# Nanobody mutants against a GNAT family N-acetyltransferase

Target, a GNAT family N-acetyltransferase: MPDRSAVTIRAATRADVPGLSVMLQELVAAGKRTRPADEDFVLATYVAHPDGISCFVAEAGDGQLLGLQALSLAGAVNPYGTPEGWGIIGTHVSPDAARRGVGKGLFAATRAAAQAAGLPAIEAYIGAANAEGLGYYDAMGFRTWRTPEGVVCKRHDLPA

Starting nanobody: QVQLVESGGGSVQAGGSLRLSCAASGYTDSIYVMGWFRQAPGKEREGVAALNRDGSRTYYADSVKGRFTVSLDNAKNTVYLQMNSLKPEDTALYYCAADIPDDTSYSGAGGFAYWGQGTQVTVSA

The two are predicted to dock like this:
């Protein structure tokens, strides 16, 4: 089927935590995720992150959660080495939704939130072997600017 | 999967020193960075210091530079925070944090994946 099903991009709420956990556990079962996927982790890391700027979800017409994209504010101490004051972006898409183009809609919303927050740039910290992630951020207009061992970091600058 | 246990907190007069420790256990081989955060009552949690396991990066909050030193004993999977010239403003609950790579998503966000329960540091005037 062509990817024409109704997909809604909207801000996550606490009510989304169980559905997001299910989606992330599907990635664990597919061998695509090693980080925690339980509801407490989802709440603390994506939906109610203390430094969170936004968390958008992609929702199918039947209510299935197809993806999430989280943006947080980089502090001076962060695990990625992202410059303080930039945004740190993370994107997780259901295996069932990989061909449905939800990532473009997610980034349109996230970019708008980053602009509204006055961020100078957004960084994606991507495993060097992660061809899917590298391709996605290239398509969203990110460019490589540093390559720590085993990692490619891509940036998206925002107008002042 | 990864457990972090802090120790070494306590009470000290201003100008004094304390050394915090945080031992990591469980699935520790993938940990690439460890660090320290603190939260004072009524304030947001803030990063204090962190370092990469391979020694490539070390970070300090401006408020602690020159006074605090973060270090790591890889053989013991233990990160330390040496806190010198302590001030009442350093009074807080100090948390250890650690992260692992997120190599199975487009990219990871949300900061450190694992956290300890915290150890209290109290600095009296």
């Amino acid at each position: 089927m062509p990817d024409r099903s109704a997909v809604t991009i909207r801000a996550a709420t606490r009510a989304d935590v169980p559905g997001l956990s299910v989606m992330l556990q599907e990635l664990v079962a597919a061998g695509k995720r090693t980080r925690p996927a339980d509801e407490d982790f989802v709440l603390a890391t994506y939906v109610a992150h203390p430094d969170g700027i936004s968390c958008f979800v992609a929702e199918a017409g039947d209510g299935q959660l197809l993806g999430l994209q989280a943006l947080s504010l980089a502090g001076a101490v962060n695990p990625y080495g992202t410059p303080e004051g930039w945004g740190i972006i993370g994107t997780h898409v259901s295996p069932d939704a990989a061909r449905r183009g939800v990532g473009k809609g997610l980034f349109a919303a996230t970019r708008a939130a980053a602009q509204a927050a006055g961020l100078p740039a957004i960084e994606a910290y991507i495993g060097a072997a992660n061809a899917e992630g590298l391709g996605y951020y290239d398509a969203m207009g990110f460019r490589t600017w540093r390559t720590p061992e085993g990692v490619v970091c891509k940036r998206h600058d925002l107008p002042a | 999967q990864v457990q972090l246990v802090e120790s070494g907190g306590g009470s000290v007069q201003a100008g004094g020193s304390l050394r915090l420790s945080c031992a990591a256990s469980g699935y520790t081989d993938s940990i690439y960075v460890m660090g320290w955060f603190r939260q004072a009552p009524g304030k947001e949690r803030e990063g204090v210091a962190a370092l990469n396991r391979d020694g490539s990066r070390t970070y300090y909050a401006d408020s602690v530079k020159g006074r605090f030193t973060v270090s790591l004993d890889n053989a013991k999977n233990t990160v330390y925070l040496q806190m010198n010239s302590l001030k009442p403003e350093d009074t807080a609950l100090y948390y250890c944090a650690a992260d692992i790579p997120d190599d199975t998503s487009y990219s990871g966000a949300g900061g450190f994946a694992y956290w300890g329960q915290g150890t209290q540091v109290t600095v009296s005037a």

Numbering is sequential along each chain, with no antibody scheme. The nanobody's CDR3 initially reaches target strand residues Ile88 to Val93, the helix carrying Tyr136 and Tyr137, and the loop around Arg35. CDR1, CDR2 and framework Phe37 meet the target's Val77 to Gly81 loop.

Nothing here is measured in a lab: every structure and every effect on binding is computed. Each mutant is made from the best design so far and compared with it.

## Mutant 1: CDR1 and CDR3

The predicted effect of Tyr32→His, Ser107→Thr and Tyr114→Phe on binding is negative. In CDR1, His32 loses the tyrosine's hydrogen bond to the target Pro79 backbone. In CDR3, Thr107 keeps its bond to target Ile89 but loses those to Thr91 and Tyr137, while Phe114 leaves target Pro36. The lost bonds may explain the decline, and the starting design stays.

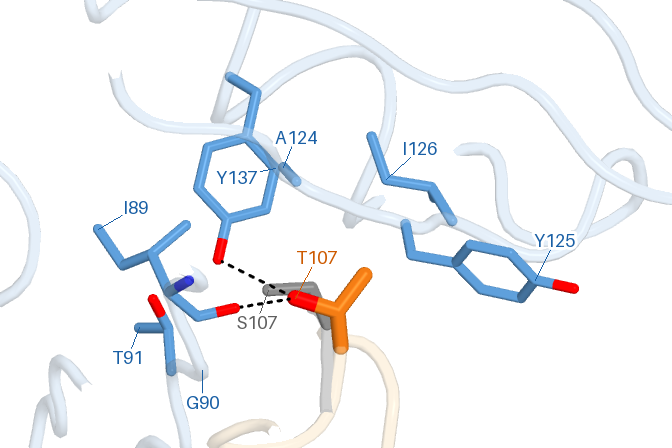
Ser107→Thr near target Ile89, Thr91 and Tyr137, with the old side chain gray, the new one orange and target residues blue. Dashes in these pictures mark polar contacts in a single prediction; a bond that most other predictions lack is treated as absent in the text.

## Mutant 2: CDR1 and CDR3

The Val33→Ile, Gly110→Asn variant is predicted to bind less strongly and is dropped. CDR1 residue 33 rests on target Pro79 either way. Asn110 keeps the backbone bond to target His49 and adds contacts with Tyr46 and Tyr80. These contacts do not explain the decline, though CDR3 may need glycine's flexibility.

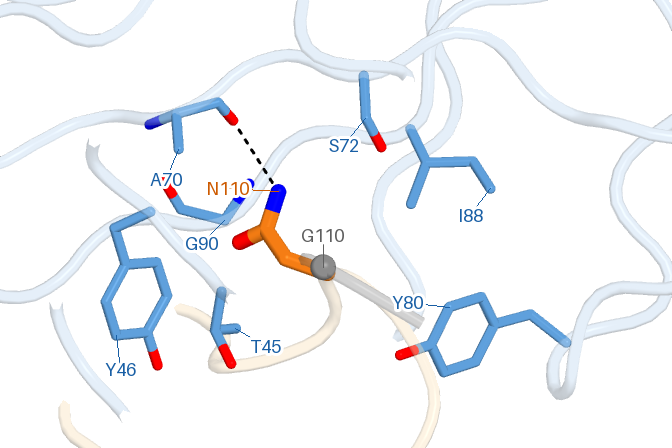
Gly110→Asn near target Tyr46, Tyr80 and Ile88.

## Mutant 3: CDR2

With Arg57→Tyr and Tyr59→Met, the binder is expected to be tighter than the best design so far. Arg57 bonded to the target Tyr80 backbone but lay near the like-charged Arg146. Tyr57 removes that pairing, lies against target Pro79 to Gly81, Tyr125 and Pro148, and hydrogen-bonds to Pro79 and Tyr125. Flexible Met59 adds target Val77 and Asn78 to the old Gly81 contact. Either change could help, and both are carried forward.

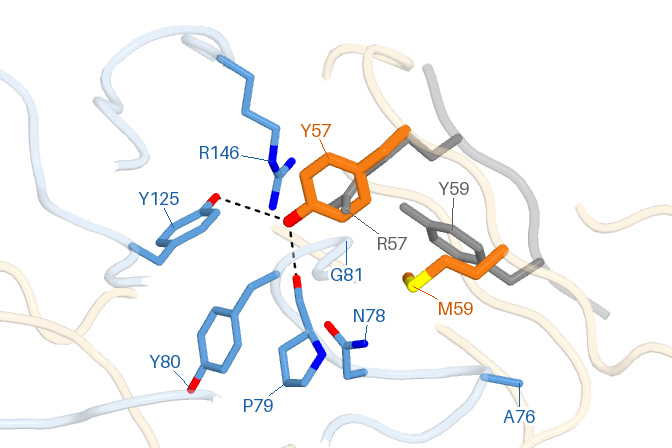
Arg57→Tyr and Tyr59→Met near target Pro79, Tyr80, Tyr125 and Arg146.

## Mutant 4: CDR2 and CDR3

The predicted effect of Met59→Tyr, Thr104→Asp and Phe112→Tyr is strongly negative. Previously, Met59 and Phe112 covered the target's Val77 loop, and Thr104 touched target Lys32 and Arg33. The mutant cannot be placed reliably on the target, so the cause is unclear, and it is discarded.

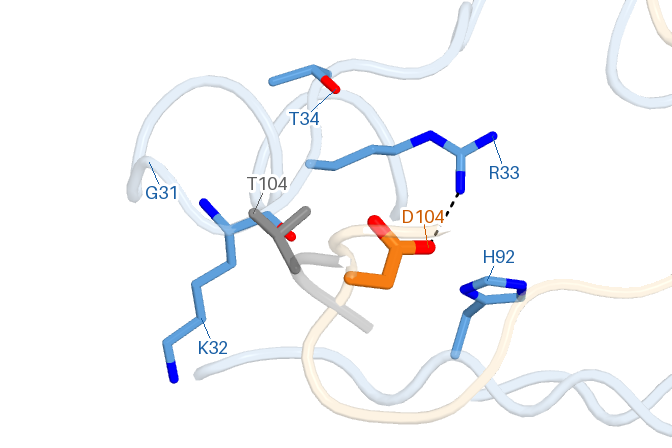
Thr104→Asp near target Lys32, Arg33 and His92.

## Mutant 5: CDR3

The Asp102→Ser, Ser107→Asp variant is predicted to bind much less strongly and is not kept. Ser102 cannot make the aspartate's salt bridges to target Arg33 and Arg35. Asp107 pairs with that Arg35 instead, abandoning the serine's hydrogen bonds to target Ile89 and Tyr137. The new charge may pull CDR3 out of position.

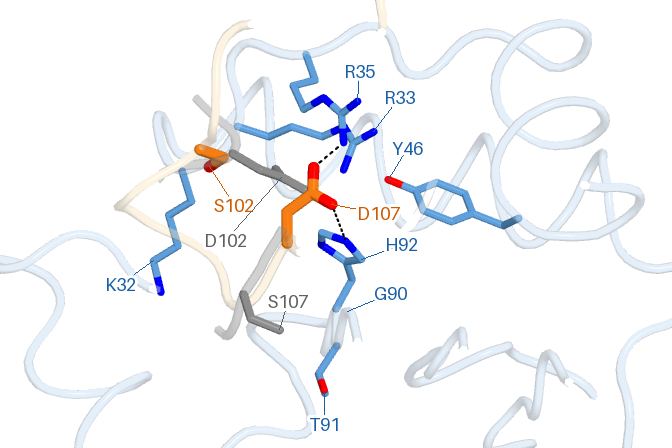
Ser107→Asp and Asp102→Ser near target Arg33, Arg35 and His92.

## Mutant 6: CDR3

Phe112→Val with Tyr114→Lys is expected to make a far looser binder. Phe112 covered target Val77 to Pro79, whereas the smaller valine only grazes the target, and Lys114 leaves target Pro36. Binder Tyr32 and Phe37 also lose their hold on the Val77 loop, suggesting that several side chains grip it together. Neither mutation stays.

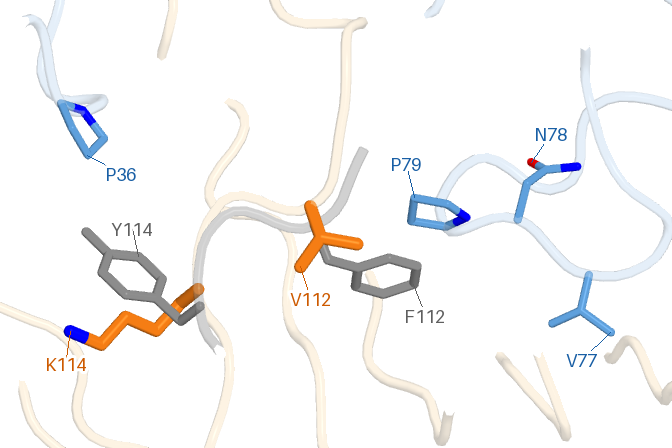
Phe112→Val and Tyr114→Lys near target Pro36, Asn78 and Pro79.

## Mutant 7: CDR3

The predicted effect of Ile100→Val and Gly108→Ser is positive. Val100 still leans on target Arg35 but gives up its backbone bond there and the Thr34 contact. Ser108 keeps the backbone pairing with target Tyr125 and adds contact with Tyr80. Binder Thr104, Ser105 and Gly111 gain hydrogen bonds, so the loop may be seated better. Both mutations are carried forward.

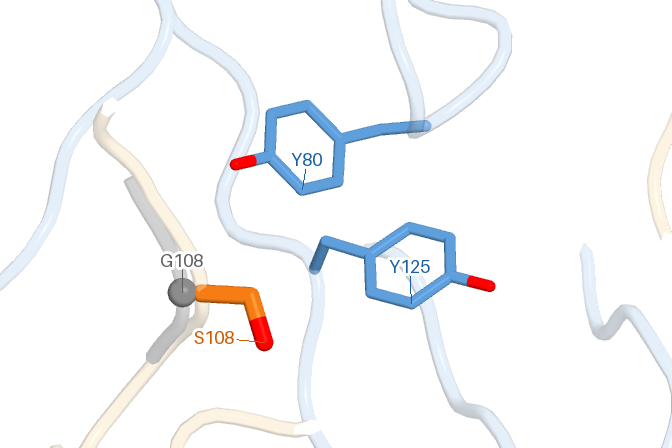
Gly108→Ser near target Tyr80 and Tyr125.

## Mutant 8: CDR2 and CDR3

The Met59→Phe, Ser107→Gln variant is predicted to bind far less strongly and is dropped. No reliable complex emerges, so any explanation is tentative. Glutamine may be too long for the spot where Ser107 bonds to target Ile89 and Tyr137, or phenylalanine may fit target Val77 and Asn78 less well than methionine.

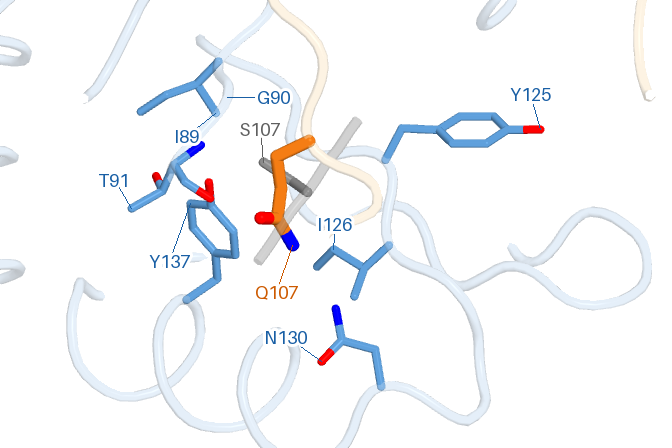
Ser107→Gln near target Ile89, Thr91 and Tyr137.

## Mutant 9: CDR1 and CDR3

With Tyr27→Arg and Tyr106→Gly, the binder is expected to be looser. CDR1 residue 27 has no lasting target contact in either form. Tyr106 nestled among target Thr91, Val93, Glu132, Gly133, Tyr136 and Tyr137, whereas glycine retains only the backbone bond to Asn130. Losing the ring is the likelier cause, and the mutant is set aside.

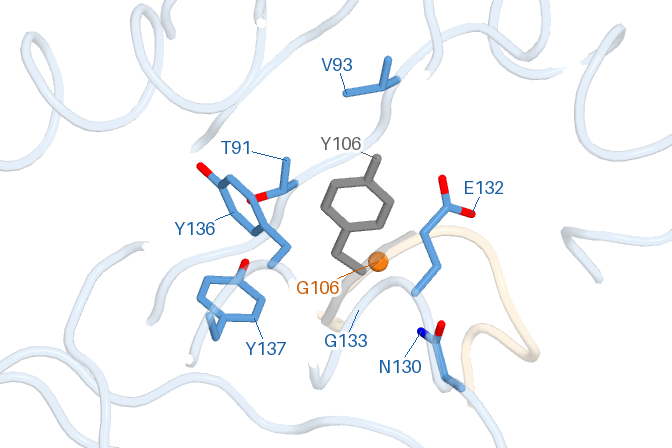
Tyr106→Gly near target Thr91, Val93, Tyr136 and Tyr137.

## Mutant 10: CDR2 and CDR3

The predicted effect of Met59→Tyr, Thr104→Ser and Gly110→Asn is strongly negative. Tyr59 keeps only target Val77 of methionine's partners. Ser104 exchanges contacts with target Leu27, Arg33 and His92 for a backbone bond to Lys32. Asn110 bonds to target Ala70 in place of Tyr80. Binder Tyr57 also leaves target Pro79, so the damage may be spread across both loops. The mutant is discarded.

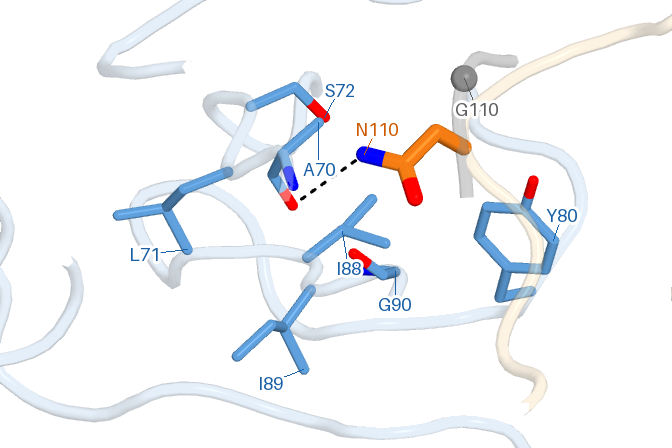
Gly110→Asn near target Ala70, Tyr80 and Ile88.

## Mutant 11: CDR3

The Asp99→Pro, Gly111→Glu variant is predicted to bind much less strongly and is not kept. Pro99 still touches target Pro79 but cannot form the salt bridge to Arg35. Glu111 loses glycine's backbone bonds to target Arg35 and Tyr80. The lost charge pair or proline's rigidity could be responsible, though glutamate's share is unresolved.

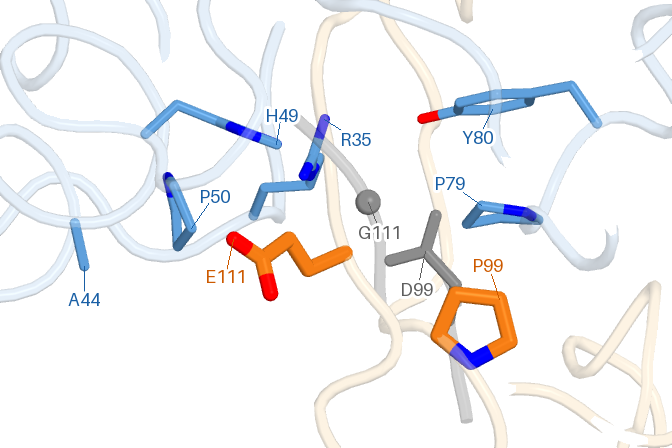
Gly111→Glu and Asp99→Pro near target Arg35, His49 and Tyr80.

## Mutant 12: CDR3

Val100→His with Phe112→Met is expected to give a far looser binder and is dropped. Residue 100 moves from target Arg35 to Thr34, and Met112 keeps target Pro79 but loses Asn78. As with valine at 112, binder Tyr32 and Phe37 lose contacts with that loop, hinting that a ring at 112 supports them.

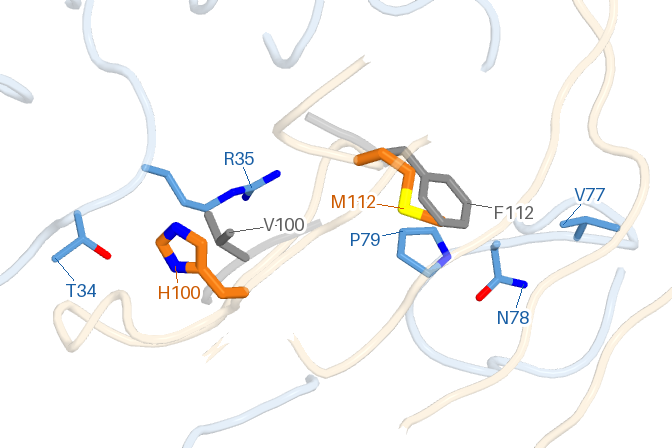
Phe112→Met and Val100→His near target Thr34, Arg35 and Pro79.

## Mutant 13: CDR3

The predicted effect of Ser108→Arg, Ala109→Phe and Ala113→Gln is positive. Ala109 made only backbone bonds, to target Arg35 and Tyr80. Phe109 keeps the latter and fills a pocket lined by target Thr45, Tyr46, His49, Ala70 to Ser72 and Ile88 to Gly90. Arg108 retains serine's contacts and adds packing against target Tyr125, while residue 113 moves from target Phe41 to Arg35.

Burying a hydrophobic ring is a plausible source of the gain, but no mutant isolates it. All three mutations are carried forward, although binder Asp102 loses its salt bridge to target Arg33.

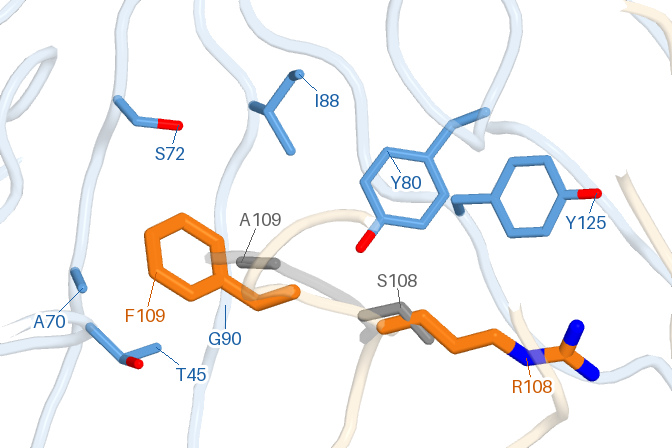
Ala109→Phe and Ser108→Arg near target Thr45, Ala70, Ile88 and Tyr125.

## Mutant 14: CDR2 and CDR3

The Met59→Lys, Tyr106→Trp variant is predicted to bind far less strongly and is discarded. Lys59 keeps target Val77 and reaches Ala76 but leaves Asn78 and Gly81. Trp106 gains a hydrogen bond to target Glu132 while losing the Tyr137 contact and the backbone bonds to Thr91 and Asn130. The larger ring may displace the CDR3 backbone, and lysine's charge may suit its uncharged neighbors poorly.

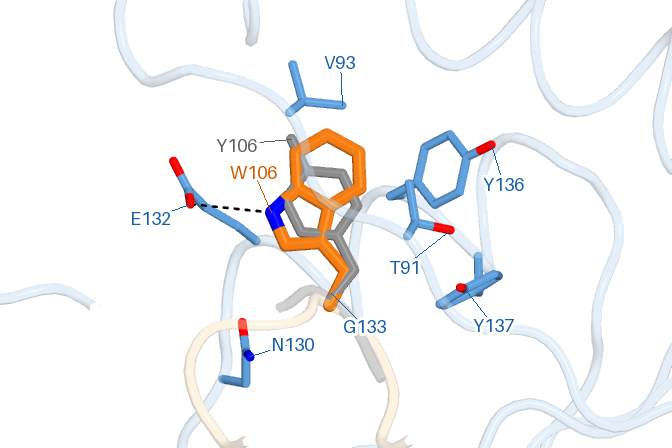
Tyr106→Trp near target Thr91, Asn130, Glu132 and Tyr137.

## Mutant 15: CDR3

With Gly111→Glu and Phe112→Tyr, the binder is expected to be on par with the best design so far, which stays. Glu111 keeps the backbone bond to target Arg35 and trades Tyr80 for His49, but approaches the like-charged Asp51. Tyr112 preserves the ring's packing and adds hydrogen bonds to the target Val77 and Asn78 backbone. Gains and losses may cancel. This tolerance suggests that other mutations drove the declines in mutants 4 and 11, although the backgrounds differ.

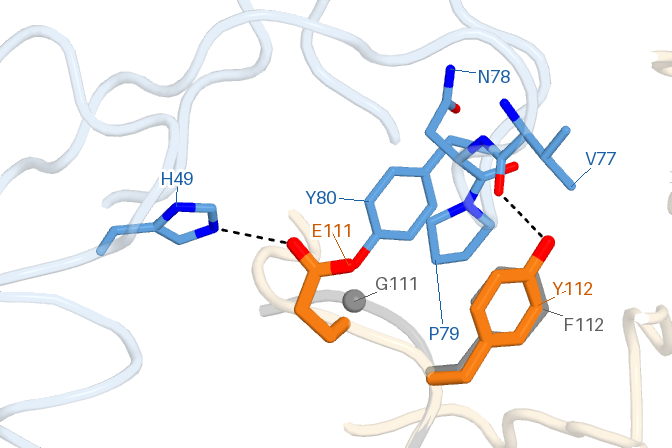
Phe112→Tyr and Gly111→Glu near target His49, Val77 and Asn78.

## Mutant 16: CDR1 and CDR3

The predicted effect of Val33→Met and Pro101→Asn is strongly negative, and neither is kept. Residue 33 still touches target Pro79, and residue 101 only brushes the target before and after, so their own contacts explain little. Binder Tyr32, Phe37 and Asp54 lose contacts, perhaps because methionine crowds its neighbors or CDR3 loses proline's stiffness.

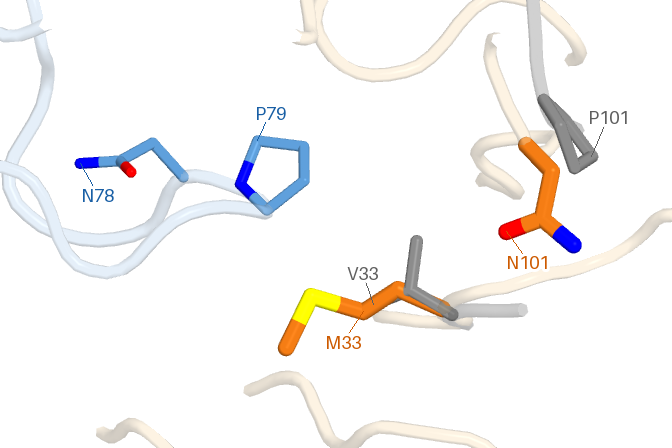
Val33→Met and Pro101→Asn near target Asn78 and Pro79, with the old binder laid onto the new pose.

## Mutant 17: CDR2 and CDR3

The Ala50→Trp, Asn52→Tyr, Asp103→Tyr variant is predicted to bind much less strongly and is dropped. The two CDR2 positions had hardly any target contact. Now Trp50 presses on target Asn78 and Pro79, and Tyr52 bonds to Tyr125, while CDR3 residue 103 loses its backbone bond to target Asn130. The nanobody shifts, and its Val33 and Phe37 lose contact, suggesting that the added bulk pushes it out of place.

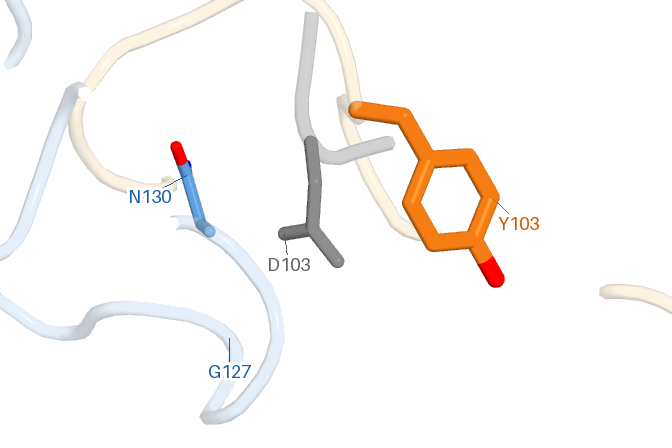
Asp103→Tyr near target Gly127 and Asn130.

## Mutant 18: CDR3

Asp102→Trp, Phe109→Tyr and Gly110→Val are expected to make a far looser binder and are not kept. Trp102 loses the hydrogen bonds to the target Thr34 and Arg35 backbone. Val110 touches target Ile88 but forfeits the backbone bond to Tyr80. Tyr109 keeps all of phenylalanine's pocket contacts, so the other two mutations are likelier causes, though burying a hydroxyl could also be costly.

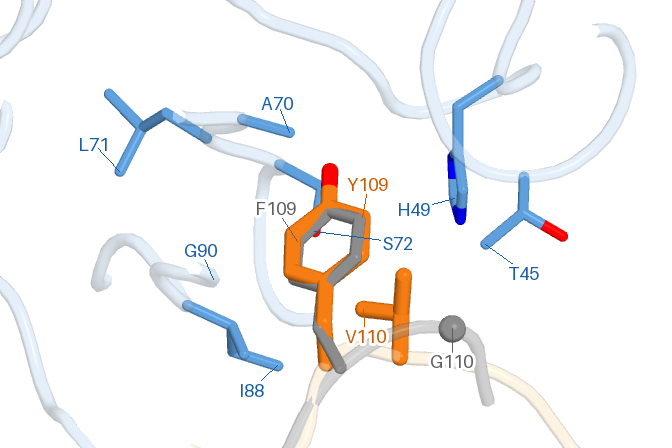
Phe109→Tyr and Gly110→Val near target Thr45, His49, Ala70 and Ile88.

## The final design

The overall best is mutant 13, with a confidently modelled interface and much stronger predicted binding than the start. Relative to the starting nanobody, it carries Arg57→Tyr, Tyr59→Met, Ile100→Val, Gly108→Arg, Ala109→Phe and Ala113→Gln.

Final nanobody: QVQLVESGGGSVQAGGSLRLSCAASGYTDSIYVMGWFRQAPGKEREGVAALNRDGSYTMYADSVKGRFTVSLDNAKNTVYLQMNSLKPEDTALYYCAADVPDDTSYSRFGGFQYWGQGTQVTVSA

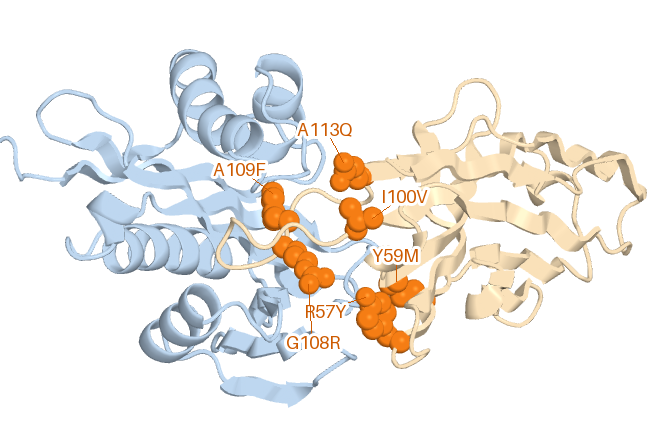
The final complex, with the target pale blue, the binder pale orange and side chains that differ from the start as orange spheres.

## What this target wants

Because the mutations came in groups, each preference is an inference. In CDR3, the predictions favor Phe109 in the pocket between target Tyr46, Ala70 and Ile88, and Tyr106 against the Tyr136 helix. They also favor a small hydroxyl side chain, Ser107, bonding to target Ile89 and Tyr137. Position 108 accepts a longer side chain beside target Tyr80 and Tyr125, while aspartates at 99 and 102 suit target Arg35.

Around target Val77 to Gly81, the predictions favor binder Tyr32, Val33, Tyr57, a flexible, uncharged Met59 and an aromatic ring at 112.

They argue against replacing binder Gly110 or Pro101, enlarging residues 33, 106 or 107, adding bulk at 50 and 52, and putting a positive charge at 57 beside target Arg146. New contacts appear to help only when the existing packing and backbone bonds largely survive.